Researcher: The target is a bacterial glutathione peroxidase: MKKLLYLLILLSSTAMAQGSFYDFKMASIDGETIDFSKYKGQKVLIVNTASECGYTPQYEDLQALHEQFGGKVTVLGFPANNFGGQEPGSNLQIAQFCKKNYGVSFQLFEKIDVVGKNTAPLYTWLEKQTGKAPTWNFCKYLIDENGKVVQFFPSAVNPMDEQVTGLL

The starting nanobody is: QVQLVESGGGLVQAGGSLRLSCAASGFSIMFASIAWFRRAPGKEREFVAYIGAVAGRTEYTDSVKGRFTISRDHAKNTVSLQMNSLRPEDTAVYYCAKVLLYPNGPEYYWGQGTRVTVSA

Structure prediction before any mutation:
């Protein structure tokens, strides 16, 4: 009985140490480390992005969400080249593209893998929380004020759709 | 409204050169993925060349590699197709297109086309 209880406590501790949204630290697209503990008490929309996708115009709607709902949600963009090779540029080229074409002012991160062998730890965690990995560019995860993943949205769901804004 | 206008077509002797241009209105061609297609009489459109929105990656169908060059002119808001060493088999109406890639496949916004005739 004591060995079984000790083993259950160990498994619980290791899972919690790896799994909190607020424990992540990731590089911005400009190379600065962003500590996710700054997002405590905020809703967060996580989006994997690309510059050469049919859904790339959703940057306009993500920017509108950032501007209109900035007190209700924080938008985080994660460029990824995993779907059709549609994000081939460097971090600098991606940042310039987003700013020039869409006036993006929400936080962008360095390009990462969101599926496959080299999936970033954040996206491994998101899949564990929801049972859903991204299936294409511009998939979205909504995180509540307590760091819990509350909804996955496939690519075709626009960021300004009632399905998204109704949860804010 | 999205519109693409091709120009630069004409009659040329085999071995000659032409430069096609694709001009955009209703969007910036500078940050769009653009392709050239061609249609010979009685045939379906076939892919010729592609230039990507970011980093400028290019792709060509095998029959034009080394002879055709796709490039972007940011100052003129155009994409060009330089066609060298032309052959009678290159005779077609050439179309530029804005390329949108979705999970279910590509969608295209087509120009009206420009005729290229290569005489023996």
């Amino acid at each position: 009985m004591k060995k079984l209880l000790y083993l259950l406590i160990l498994l619980s501790s290791t899972a919690m140490a790896q799994g909190s949204f607020y424990d992540f630290k990731m590089a911005s697209i400009d190379g600065e480390t962003i500590d996710f503990s700054k997002y405590k008490g905020q809703k967060v929309l996580i989006v994997n992005t690309a510059s050469e996708c049919g859904y790339t115009p959703q940057y306009e709607d993500l920017q509108a969400l950032h501007e209109q709902f900035g007190g209700k949600v924080t938008v985080l963009g994660f460029p990824a080249n995993n779907f059709g090779g549609q994000e081939p540029g460097s971090n600098l080229q991606i940042a310039q593209f987003c700013k020039k074409n869409y006036g993006v002012s929400f936080q962008l991160f360095e390009k990462i893998d969101v599926v496959g062998k080299n999936t970033a730890p954040l996206y491994t965690w998101l899949e564990k929380q929801t049972g859903k990995a991204p299936t294409w560019n511009f998939c979205k995860y909504l995180i509540d004020e307590n760091g819990k993943v509350v909804q996955f949205f496939p690519s075709a769901v626009n960021p300004m759709d009632e399905q998204v804004t109704g949860l804010l | 409204q999205v519109q693409l206008v091709e120009s630069g077509g004409g009659l040329v002797q085999a071995g000659g050169s032409l430069r096609l241009s694709c001009a955009a209105s209703g969007f910036s061609i500078m940050f769009a993925s653009i392709a050239w297609f061609r249609r010979a009489p009685g045939k379906e459109r076939e892919f010729v060349a592609y230039i990507g929105a970011v980093a400028g990656r290019t792709e060509y169908t095998d029959s034009v590699k080394g002879r055709f060059t796709i490039s972007r002119d940011h100052a003129k808001n155009t994409v060009s197709l330089q066609m060298n060493s032309l052959r009678p088999e290159d005779t077609a109406v050439y179309y530029c297109a804005k390329v949108l890639l979705y999970p279910n496949g590509p969608e295209y916004y087509w120009g009206q086309g420009t005729r290229v005739t290569v005489s023996a």

Modeller: All structures and binding effects here come from computation rather than measurement.

Researcher: What does A55H do in the binder's CDR2?

Modeller: It scores below the starting design, which stays as our template. Ala55 only grazes target Gly89 and Gln93, and with histidine there is no reliable pose. The ring may be too bulky for that spot.

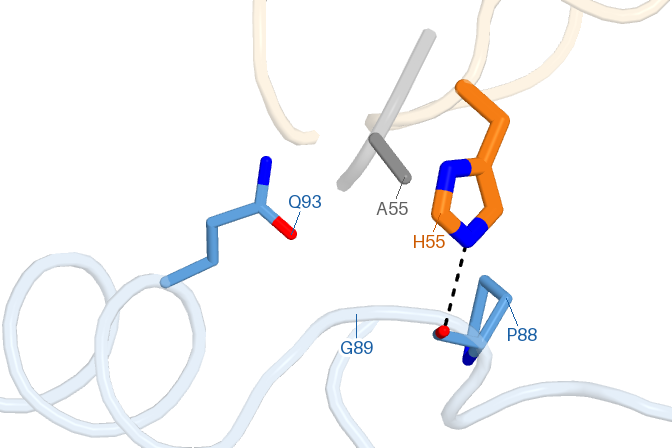
A55H near target Pro88, Gly89 and Gln93, with the old side chain gray, the new one orange and target residues blue. Each close-up shows one of several predicted models, with close polar atoms joined by dashes; only those that persist from model to model count as bonds in the text.

Researcher: And V54I, next door?

Modeller: That is a predicted gain, and it becomes the template. Val54 rests against target Ser51, Glu52 and Phe97, with a backbone hydrogen bond to Glu52. Isoleucine keeps all that and also reaches Pro88, Gln93 and Ile94. Its extra carbon probably fills the space between the target's loops and helix, outweighing a lost hydrogen bond from binder Tyr102 to the target's Gly54 backbone.

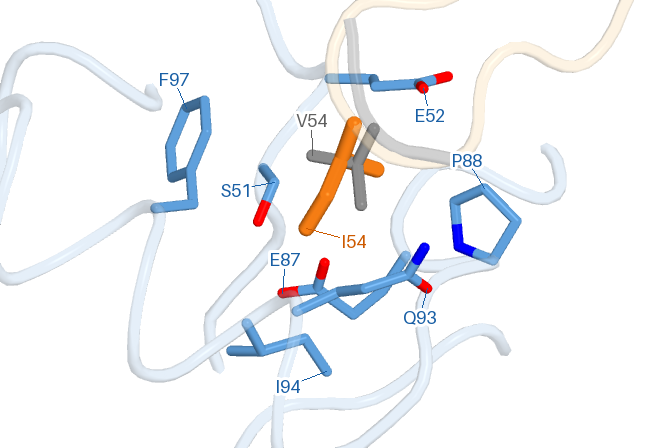
V54I among target Ser51, Glu52, Pro88, Gln93, Ile94 and Phe97.

Researcher: What about S33Y in CDR1, together with I54V?

Modeller: The mutant scores far below the template and cannot be placed with confidence. It gives up isoleucine's extra reach and puts a large ring where serine just brushes target Glu52. This pair alone cannot apportion the loss.

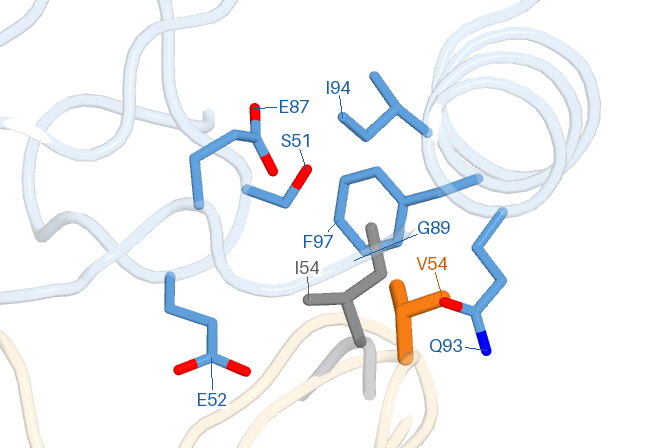
I54V laid onto the template's pose, near target Ser51, Glu52, Ile94 and Phe97.

Researcher: How does I54L compare?

Modeller: It is much less likely to bind, by the model, and no dependable pose emerges. Leucine is as large and hydrophobic as isoleucine but branches one carbon farther out, so the site around target Ile94 and Phe97 seems to select for shape.

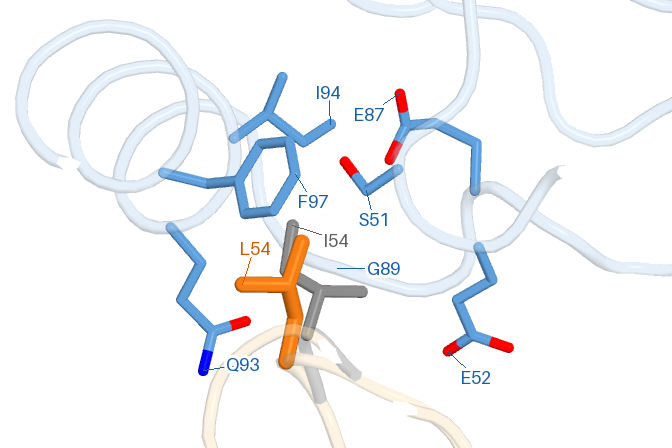
I54L beside target Ser51, Glu52, Ile94 and Phe97.

Researcher: What happens with F31T in CDR1?

Modeller: It scores above the template and is carried forward with Ile54. Phe31 lies against target Phe97 and Asn101, whereas threonine touches Asn101 and the target's own Tyr102. A smaller, partly polar side chain may suit this helical surface, though no new hydrogen bond appears.

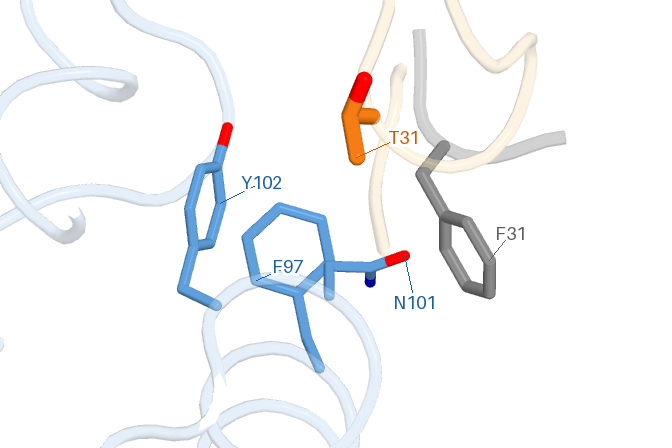
F31T with target Phe97, Asn101 and Tyr102.

Researcher: Suppose A55Y is combined with L101H in CDR3?

Modeller: That brings a large predicted loss. In the template, binder Leu101 leans on target Gln86 and forms a backbone-to-backbone hydrogen bond with Gly54, while binder Ala55 skims target Gly89 and Gln93. The mutant has no trustworthy pose to show which site suffers.

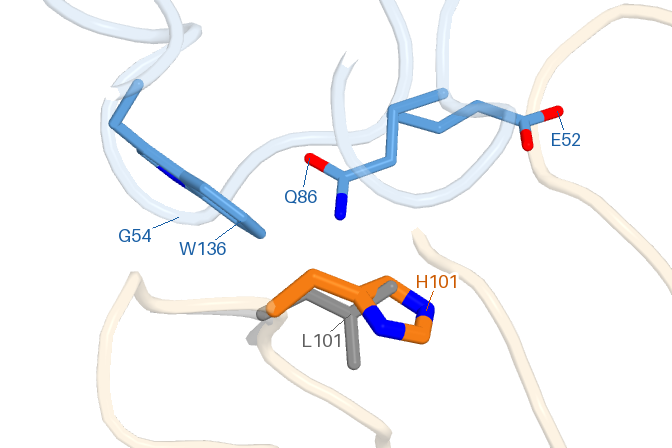
L101H near target Glu52, Gly54, Gln86 and Trp136.

Researcher: And A55Y alone?

Modeller: It is expected to hurt badly, again leaving the pose uncertain. Tyrosine probably cannot fit where alanine approaches target Gly89 and Gln93. This mutation could account for the previous loss, so the effect of L101H remains unknown.

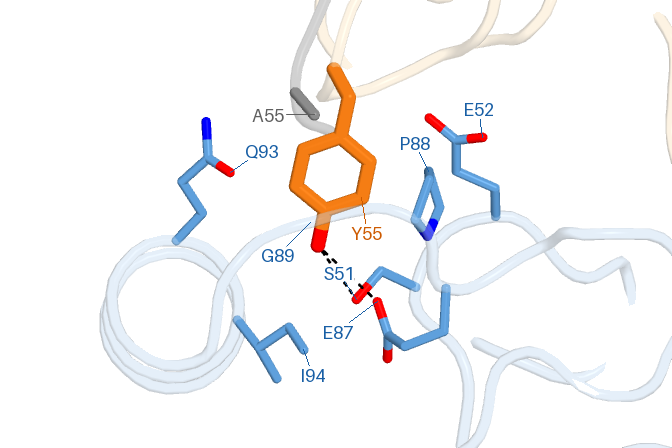
A55Y beside target Pro88, Gly89, Gln93 and Ile94.

Researcher: What does S33T do?

Modeller: It scores about level, so the template keeps serine. Either side chain makes only glancing contact with target Glu52. Binder Tyr50 loses its hydrogen bond to that glutamate, and binder Thr31 loses touch with target Tyr102. The contacts don't explain why this costs so little.

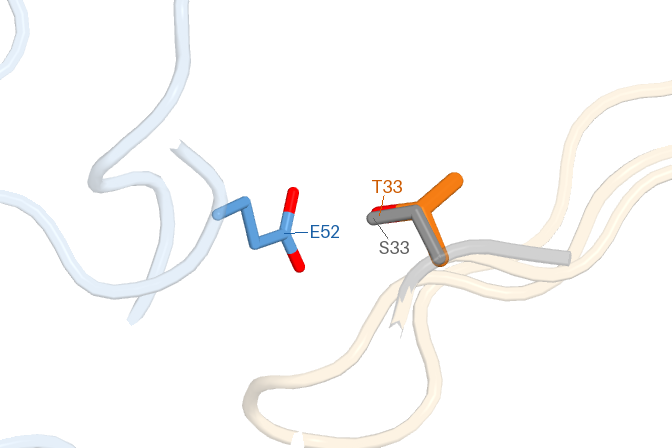
S33T next to target Glu52.

Researcher: How about T31F with L101R?

Modeller: The prediction is essentially unchanged, and the template stays. Binder Phe31 meets target Phe97, Lys100 and Asn101. Binder Arg101 preserves leucine's contacts with target Gly54 and Gln86 and adds a hydrogen bond to the Gly84 backbone, while binder Tyr102 regains its bond to Gly54. Since threonine scores above phenylalanine at 31, arginine may be offsetting the reversal, but no mutant isolates it.

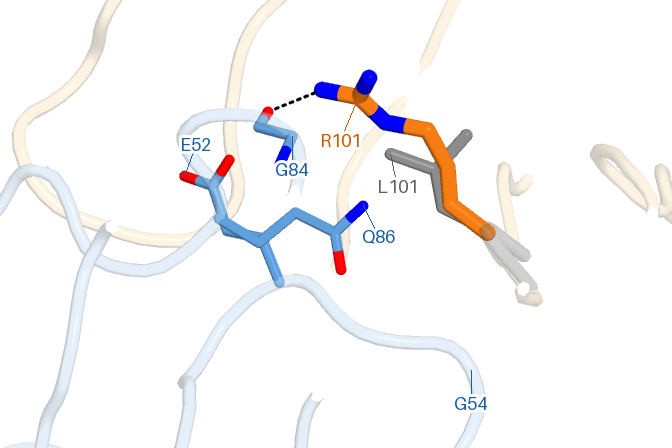
L101R with target Glu52, Gly54, Gly84 and Gln86.

Researcher: What about S33Y by itself?

Modeller: It scores far below the template. Tyrosine trades serine's light touch on target Glu52 for no stable contact, and binder Tyr50 loses its hydrogen bond to Glu52. S33T loses that bond without penalty, so the ring's bulk is the likelier cause.

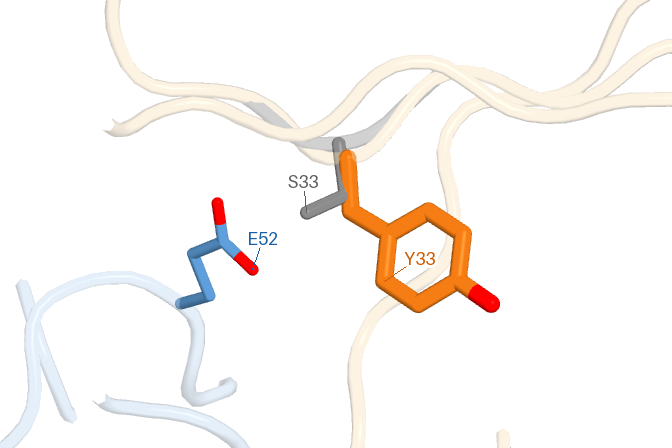
S33Y next to target Glu52.

Researcher: And Y102A in the binder's CDR3?

Modeller: The predicted loss is large. The tyrosine lies against target Gly54 and Tyr55, and with alanine the binder finds no convincing pose. A methyl group presumably cannot cover the surface that the ring does.

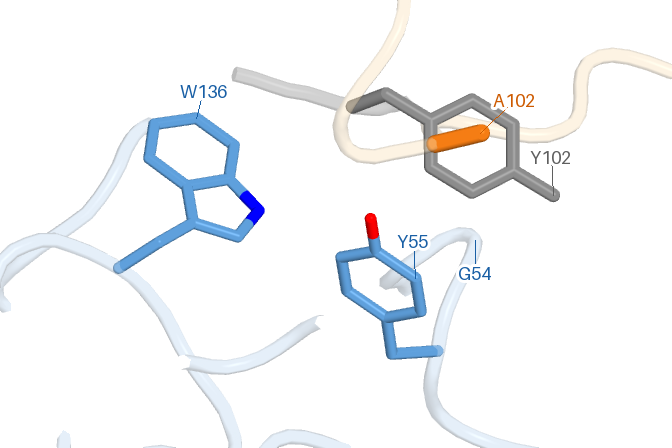
Y102A laid onto the template's pose, near target Gly54, Tyr55 and Trp136.

Researcher: What if Y102R comes with I54V?

Modeller: By the model, that mutant is far less likely to bind, and its placement is unresolved. Flexible, charged arginine may be a poor substitute for a ring against target Gly54 and Tyr55. Valine also offers less to the site around target Ile94, so both could contribute.

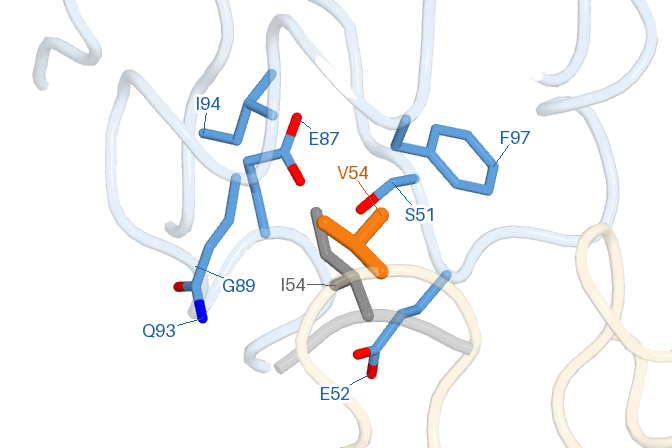
I54V among target Ser51, Glu52, Gln93, Ile94 and Phe97.

Researcher: How do L100S and P103F fare together in CDR3?

Modeller: They are expected to hurt greatly. In the template, Leu100 touches target Gly54, and Pro103 sits against target Tyr55 and Trp136. Serine removes hydrophobic surface, while phenylalanine adds bulk and frees the backbone. Either might unsettle the loop, but there is no reliable pose to check.

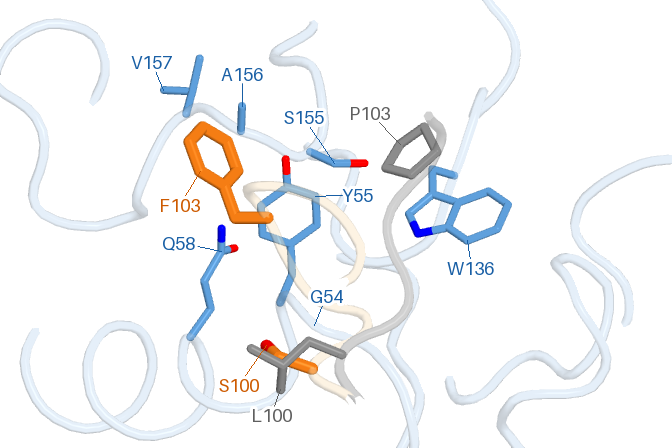
L100S and P103F laid onto the template's pose, near target Gly54, Tyr55 and Trp136.

Researcher: What does A55K do?

Modeller: It scores far below the template, with no clear binding pose. Flexible lysine joins histidine and tyrosine in faring worse than alanine, which suggests limited room beside target Gly89 and Gln93.

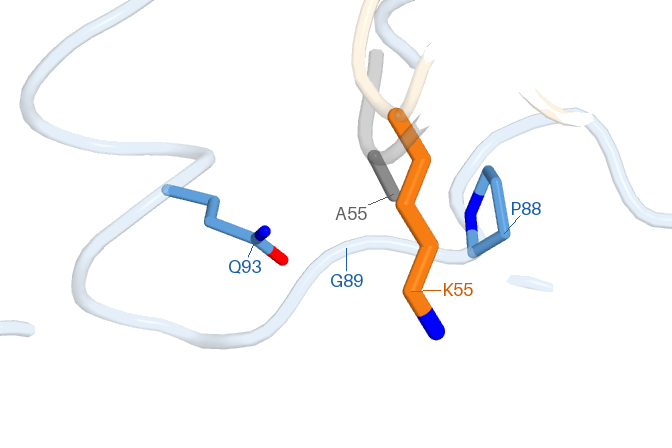
A55K near target Pro88, Gly89 and Gln93.

Researcher: And S33N with P103E?

Modeller: The pair is a predicted gain and becomes the template. Where serine hardly reaches target Glu52, Asn33 presses against it and hydrogen bonds to its backbone. Glu103 keeps proline's contact with target Trp136 but loses Tyr55. Elsewhere, binder Thr31 gains target Phe97, binder Ala53 and Ile54 lose their backbone bonds to Glu52, and binder Leu100 leaves target Gly54. Asparagine's new bond may help, but neither mutation can be credited separately.

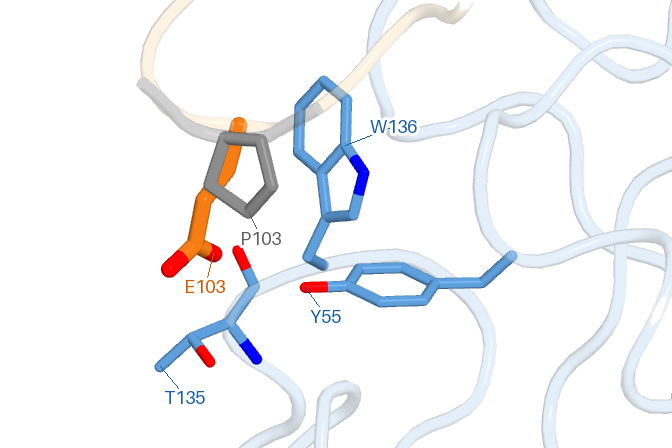
P103E with target Tyr55, Thr135 and Trp136.

Researcher: Which design ranks highest overall?

Modeller: The one carrying F31T, S33N, V54I and P103E, which scores far above the start and has a confidently predicted interface: QVQLVESGGGLVQAGGSLRLSCAASGFSIMTANIAWFRRAPGKEREFVAYIGAIAGRTEYTDSVKGRFTISRDHAKNTVSLQMNSLRPEDTAVYYCAKVLLYENGPEYYWGQGTRVTVSA

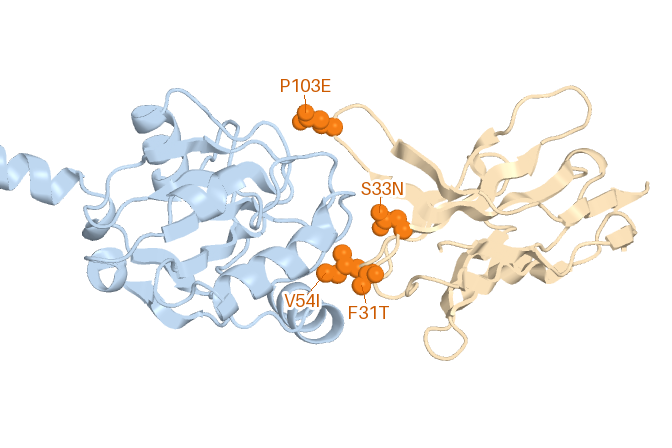
The final complex, with the target pale blue, the binder pale orange and side chains that differ from the start as orange spheres.

Researcher: So what does this target want from a binder?

Modeller: The predictions favor polar partners around target Glu52: binder Asn33 bonds to its backbone, Tyr50 offers another hydrogen bond, and Arg57 forms a salt bridge. Beside these, they favor isoleucine at binder 54, fitting against target Pro88, Ile94 and Phe97, and compact threonine at 31 against the helix.

In CDR3, the favored design has a backbone bond from position 101 to target Gly54, tyrosine at 102 against target Tyr55, and contact from 103 to target Trp136, which proline or glutamate can supply.

The predictions argue against leucine or valine at binder 54, large side chains at 55, tyrosine at 33, removing the ring at 102, and combining serine at 100 with phenylalanine at 103.